Side-chain swaps in a minibinder against a DUF3795 protein

The target was a DUF3795 domain-containing protein from a Bacteroidales bacterium.

Target sequence: MNSYSEILNKLGPCGLNCSKCFAFANGDIKELSSELKKSLGNFDIYAERFIELLNKPVFKKFPDFKVMLNHFATVKCKGCRNDECKLFSACKVKQCSKDHNVDFCFQCAEFPCNKHGFDEHLAKRWITIQNKMEDNGVEVYYNEIRDLPRY

Starting minibinder: SRLMKEMLSFALSLNSEELKRKVRNVVRNFEGMEAVKDPEEKALREAHVIGRVVAKDFEEKGKEVYSDEDFERLRELREKVKKALKERIRRRRQ

The predicted pose of the binder on its target:
């Protein structure tokens, strides 16, 4: 089971899992994308041949796929504790958690609040996550969700 | 930290093992807390969260489980913790 300190490198103050975020430089999506890119090598050249040789139009999509793959392989976000949110530009939780000197929102005296900047859907998810960490502990919560996709 | 000891002692004296488990989880989480270096502020934040956890259980289970004295003691402790925490944060920002 991961320690509290290790989990701070994985979860943002809102409790969402940076390790599964597409934008995280140390996340699974970047790592897997980098490995796939390496394994594919010069596949873009072969994809053009396969359009004709196999008569399969799916290979026409490879250039667009390569753009997305390269995007995932080069993301640079340092996590929601160190960078602005790449998913929700209106998110205020990073700065708010620093202003209130907490690791997670549930540790704040004002929790639950409306200062997060989230829409209604994300706010409900946020409250659920924070209550689970409050009730069961940060380590138990992370163990429950660590292998689940973020999306 | 005296208010934290009072709040914790109160919470662990209550008649709910599920509640006591949640309170112990809060204690564990605050042991690991890194954002706050000031031990007194950390203890007051911990006490505040314990008070919230107990209050939620009081609302859920009501007076079928908790006495009028329990409700009054919780209110008193939460007010003291809130006041002390606000004052501690105010001093840190000066």
């Amino acid at each position: 089971m991961n320690s509290y300190s290790e989990i701070l490198n994985k979860l943002g103050p809102c409790g969402l899992n940076c390790s599964k975020c597409f934008a995280f430089a140390n996340g699974d999506i970047k790592e897997l994308s980098s490995e796939l890119k390496k394994s594919l090598g010069n596949f873009d050249i072969y994809a053009e041949r396969f359009i004709e040789l196999l008569n399969k139009p799916v290979f026409k999509k490879f250039p667009d796929f390569k753009v997305m793959l390269n995007h995932f392989a080069t993301v640079k976000c340092k996590g929601c504790r160190n960078d602005e949110c790449k998913l929700f530009s209106a998110c205020k939780v990073k700065q708010c958690s620093k202003d209130h000197n907490v690791d997670f929102c549930f540790q704040c005296a004002e929790f639950p609040c409306n200062k997060h900047g989230f829409d209604e859907h994300l706010a409900k998810r946020w409250i659920t996550i924070q209550n689970k960490m409050e009730d069961n502990g940060v380590e138990v919560y992370y163990n429950e969700i660590r292998d689940l996709p973020r999306y | 930290s005296r208010l934290m000891k009072e709040m914790l002692s109160f919470a662990l004296s209550l008649n709910s093992e599920e509640l006591k488990r949640k309170v112990r989880n809060v204690v564990r989480n605050f042991e690991g807390m890194e954002a706050v270096k000031d031990p007194e502020e950390k203890a007051l934040r911990e006490a505040h969260v314990i008070g919230r956890v107990v209050a939620k259980d009081f609302e859920e289970k009501g007076k079928e489980v908790y006495s009028d004295e329990d409700f009054e003691r919780l209110r008193e402790l939460r007010e003291k913790v809130k006041k002390a925490l606000k004052e501690r944060i105010r001093r840190r920002r000066q």

Every structure and outcome here was computed rather than measured, so binding is only a model's prediction.

The first design made the swaps G32->N/E34->L/K56->R in the binder. G32, in helix 2, grazed the target's Y4. E34, in the following loop, lay against the target's S5 and L8 and hydrogen-bonded to S5, while K56 in helix 3 bonded to N131 and formed a salt bridge with E134. The combination was predicted to stabilize the complex and became the working design. N32 packed on the target's Y4 and bonded to E139, L34 kept the packing and a backbone bond to D103, and R56 extended the salt bridging to D135. Leucine plausibly suits a leucine neighbor, and arginine can span adjacent carboxylates, but the credit could not be divided.

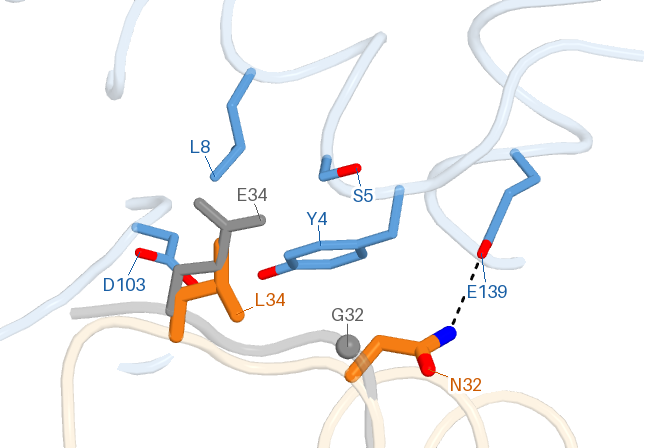
E34->L and G32->N near the target's Y4, L8 and E139, with old side chains gray, new ones orange and target residues blue. Here and below, any dashes link polar atoms that lie close in one sampled model; the discussion ignores those that don't recur across predictions.

Next came R21->Y/A35->H/R92->E. Both arginines were peripheral, whereas the loop residue A35 sat on the target's N101 and V102, its backbone bonded to D103. This design ranked far lower. Y21 remained marginal and E92 made no lasting contact. H35 added hydrogen bonds along the target's N101 to D103, but neighboring L34 lost its hold on L8 and D103. The larger side chain may have made its contacts at the expense of the loop's fit.

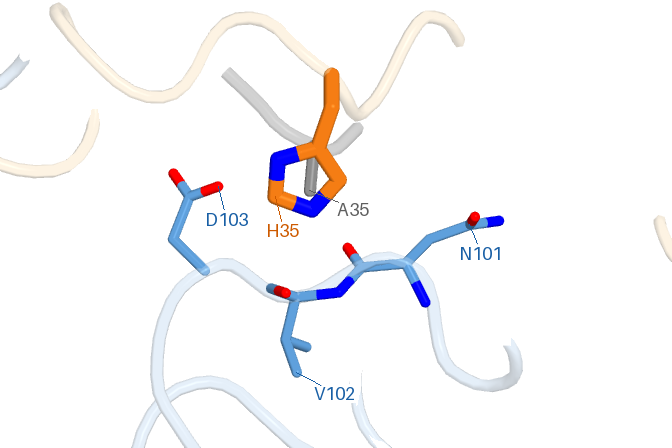
A35->H beside the target's N101, V102 and D103.

K22->N/N32->I/R56->N replaced the binder's salt-bridge partners for the target's D135 and E134, along with the asparagine that bonded to E139. The swaps were predicted to destabilize the complex severely, and the model could not place the binder reliably. Short, neutral asparagines would probably leave that acidic patch uncompensated, although I32 may have contributed.

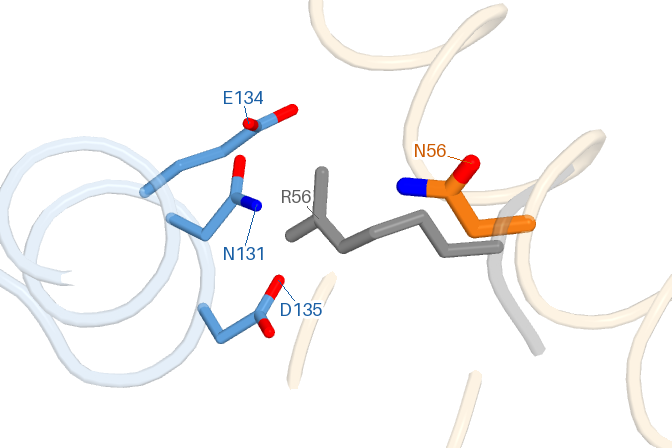
R56->N with the target's N131, E134 and D135.

In V26->I/R45->L, the helix 2 valine only brushed the target's E134, and the helix 3 arginine hydrogen-bonded to the backbone of H100 and Q107. The pair ranked higher and was carried forward. I26 stayed at the margin, while L45 packed on the target's A109. The binder's V49 now also packed on Q107, and its N29 bonded to Q107 while giving up contacts with G137 and V138. A compact nonpolar side chain may fit near A109 better than a long charged one, though I26 could also have helped.

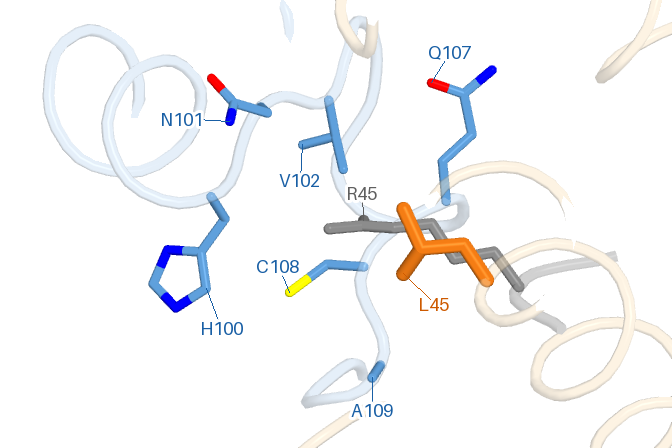
R45->L near the target's H100, Q107 and A109.

The following design was I26->L/F30->N/E41->L. Of the old residues, only F30 in helix 2 had a firm contact, on the target's Q107; I26 and E41 just reached E134 and N101. A large destabilization was predicted. L26 packed on the target's F106 and E134, and L41 on N101, but N30 had no stable partner, and the binder's N25 and N29 lost hydrogen bonds. The new leucine contacts apparently could not make up for removing the aromatic ring.

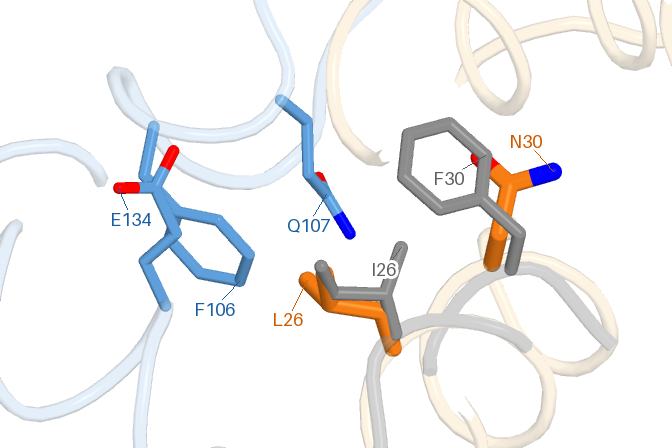
I26->L and F30->N with the target's F106, Q107 and E134.

N25->L/L45->F changed a helix 2 asparagine that bonded to the backbone of the target's D135 and N136, together with the leucine on A109. The result fell far below the working design. L25 still lay against N136, but its side chain cannot hydrogen-bond, and F45 packed on the target's V102 instead of A109. Either the missing polar bonds or the redirected packing could account for the drop.

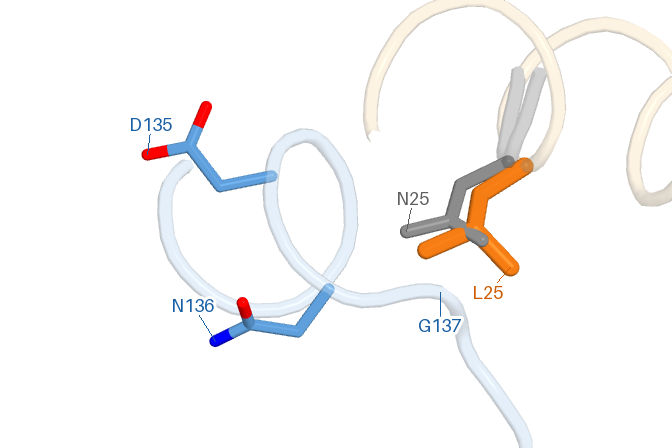
N25->L beside the target's D135 and N136.

With K22->Y/A35->S/L45->Q, the contacts at stake were the lysine's salt bridge to the target's D135, the alanine's fit against N101 to D103, and the leucine's packing on A109. The complex was predicted to be much less stable. Y22 touched D135 without a charge to offer, S35 added bonds to V102 and D103, and Q45 bonded to the H100 backbone, as arginine once had. Extra hydrogen bonds, which must compete with water, seemingly did not repay the lost charge pair and nonpolar contact.

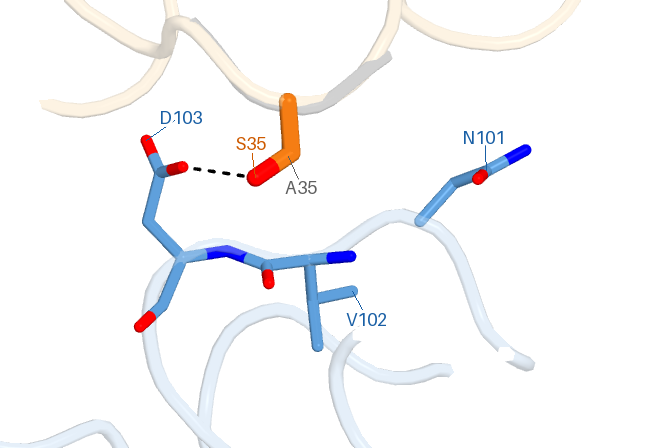
A35->S with the target's N101, V102 and D103.

R21->W/N32->V/R52->K/R92->F combined swaps at the outlying arginines with others at N32, which touched the target's Y4 and E139, and at R52. From helix 3, R52 bonded to the backbone of the target's F106, C108 and F111, packed on F111 and formed a salt bridge with E134. The design dropped a long way in the ranking. The new aromatics found little to touch, V32 kept only Y4, and K52 kept only the salt bridge. This suggested that charge alone was insufficient at 52, where arginine's flat guanidinium can donate bonds to several carbonyls at once, though the swap was not isolated.

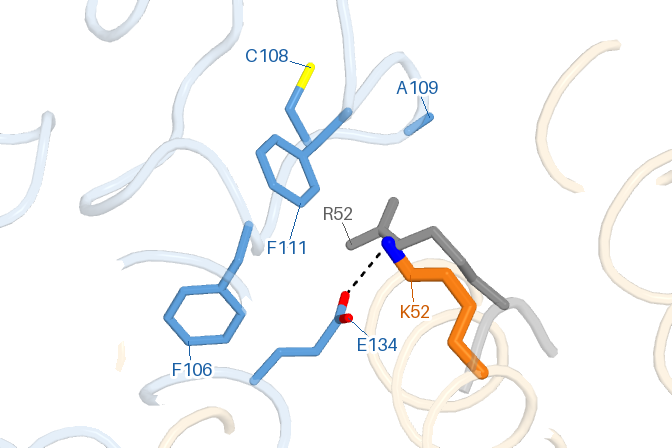
R52->K among the target's F106, C108, F111 and E134.

N25->L/R52->E altered both of those binder residues whose side chains gripped target backbone, N25 at D135 and N136, and R52 at F106, C108 and F111. It ranked far lower, with no trustworthy arrangement of the complex. Glutamate cannot donate to carbonyls and would be expected to repel the target's E134, compounding any cost of L25.

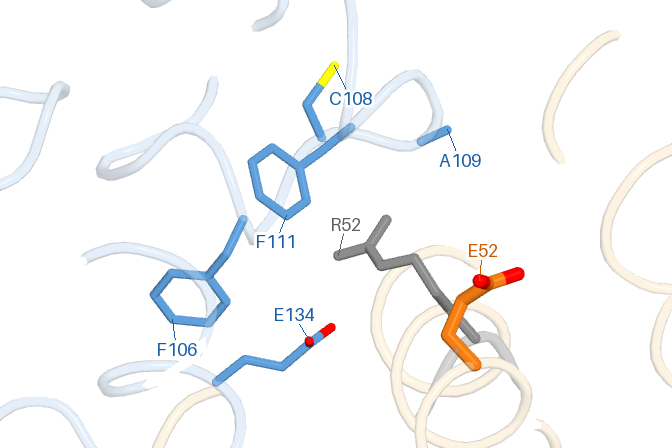
R52->E with the target's F106, C108, F111 and E134.

Then came F30->N/A35->N/V49->E. F30 and V49 both rested on the target's Q107, V49 also touched E134, and A35 lay against N101 to D103. The prediction was a steep loss of stability, and the binding mode was uncertain. Likely causes were the loss of nonpolar packing around Q107 and the arrival of an acid beside E134.

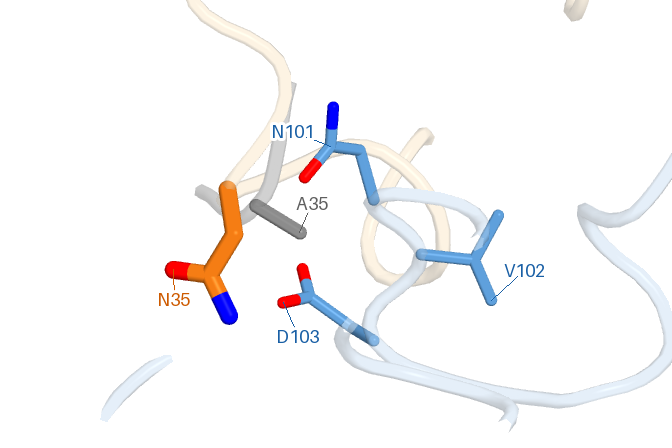
A35->N, laid onto the earlier design's pose, near the target's N101, V102 and D103.

R21->F/A35->M/V49->Q/L85->M revisited the same alanine and valine, and also changed R21 and L85, which skirted the target's D135 and A109 respectively. This too ranked much lower and gave no dependable pose. Longer side chains at 35 and 49 may have crowded the interface, but there were no reliable contacts to confirm it.

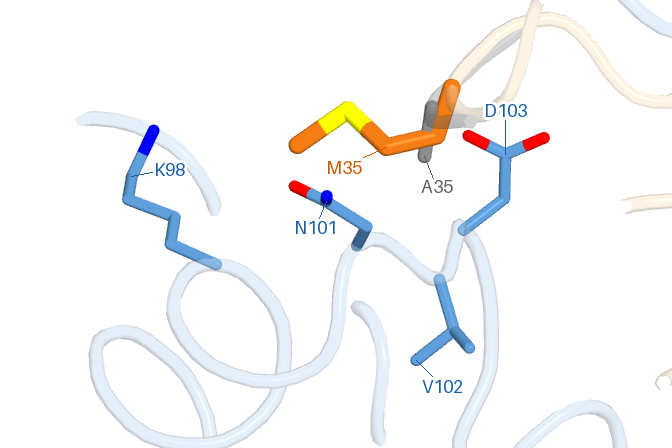
A35->M near the target's N101, V102 and D103.

R21->Q/N32->H/E41->I/R52->Y replaced the marginal R21 and E41, the asparagine at the target's Y4 and E139, and the arginine bonded to its backbone around C108. These swaps were predicted to destabilize the complex strongly. Q21 and I41 made no persistent contacts, and H32 retained only Y4. Y52 packed on the target's F111, P112 and E134 without the backbone bonds or salt bridge, so filling the space was probably no substitute for arginine's chemistry.

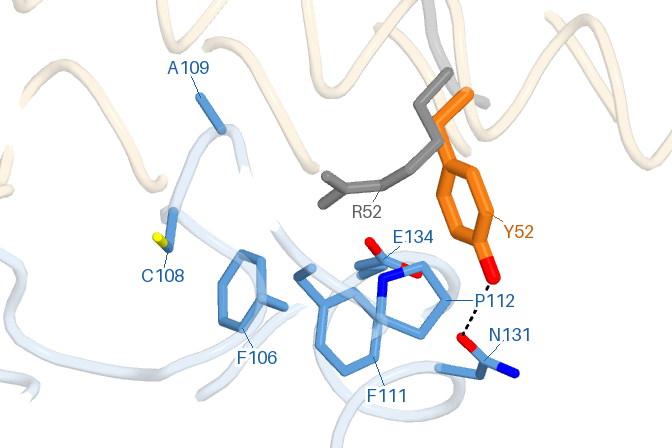
R52->Y against the target's F111, P112 and E134.

H48->F/R52->V/V53->R fell entirely within helix 3, where H48 packed on the target's A109, V53 on E134, and R52 held its polar network. The design ranked far beneath the working one and could not be positioned with confidence. An arginine one position along points about a hundred degrees around the helix, and presumably could not take over from R52.

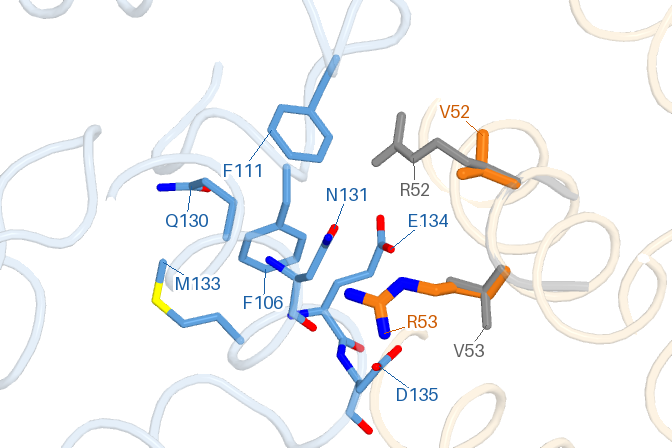
R52->V and V53->R, laid onto the earlier design's pose, near the target's F106, F111 and E134.

Another design carried N29->D/M33->S/V36->P/G51->A. N29 packed on the target's F106 and bonded to Q107. In the loop, M33 touched the target's V102 and Q107 and V36 touched N101, while G51 in helix 3 had no steady partner. The set was predicted to stabilize the complex and became the working design. D29 packed on the target's Y4, G137 and V138 and bonded to the V138 backbone, where its carboxylate could accept from the amide NH. S33 turned to Y4, P36 stayed on N101, and the binder's R28 gained a salt bridge to E139 as N32 lost its bond there. A51 remained off the interface. Proline may have stiffened the loop and alanine favored the helix, but no swap was tested alone.

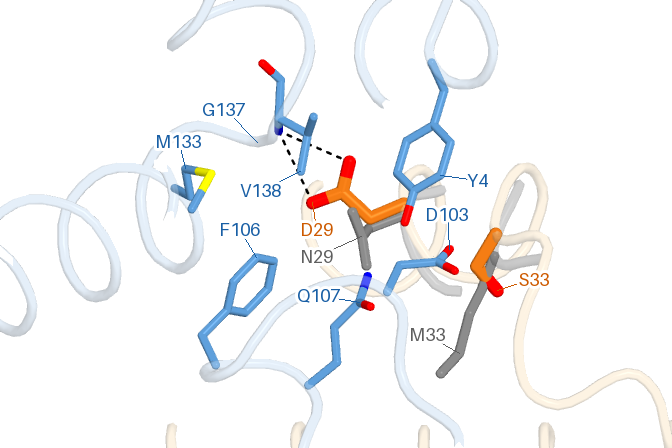
N29->D and M33->S with the target's Y4, Q107, G137 and V138.

N32->T/S33->F/A35->Q changed the binder's N32 and S33, both on the target's Y4, and A35, which lay on V102 with its backbone bonded to D103. The ranking fell sharply. T32 kept Y4, F33 reached the target's D103, F104, F106 and Q107 as well, and Q35 added N101 and Q107, while the binder's P36 left N101 and L45 left Q107. Bulk may have disturbed the loop, but the contacts did not clearly explain so large a drop.

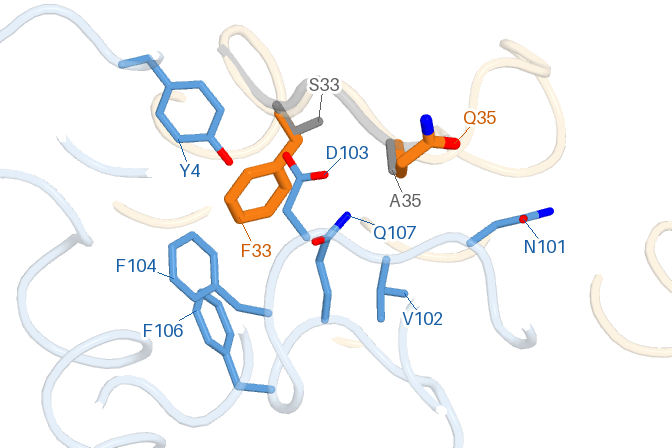
S33->F and A35->Q near the target's Y4, V102, F106 and Q107.

The best design therefore combined G32->N/E34->L/K56->R, V26->I/R45->L and N29->D/M33->S/V36->P/G51->A. It ranked far higher than the start, with a confidently predicted interface.

Final minibinder: SRLMKEMLSFALSLNSEELKRKVRNIVRDFENSLAPKDPEEKALLEAHVIARVVARDFEEKGKEVYSDEDFERLRELREKVKKALKERIRRRRQ

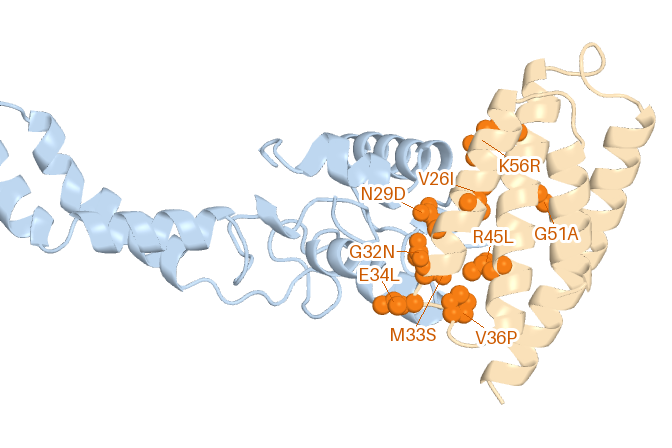
The final complex, with the target pale blue, the binder pale orange and side chains that differ from the start as orange spheres.

Since swaps always came in groups, the preferences are inferences. The predictions favored arginine at binder position 52, bonding to the target's F106, C108 and F111 backbone and pairing with E134; every design that replaced it ranked far lower. They favored further positive charge, K22 and R56, at the target's E134 and D135, with R28 facing E139. Short polar side chains, N25 and D29, suited the target's backbone at D135 and V138, and N32 suited the spot beside Y4. Nonpolar F30, L45 and V49 were preferred around the target's Q107 and A109, supported by H48 on A109 and V53 on E134. The favored loop had L34 on the target's L8, backbone bonds to D103, a small S33 and A35, and P36 on N101. The predictions argued against acids facing E134, polar replacements around Q107, anything larger than alanine at 35, and added contacts that came at the cost of existing ones.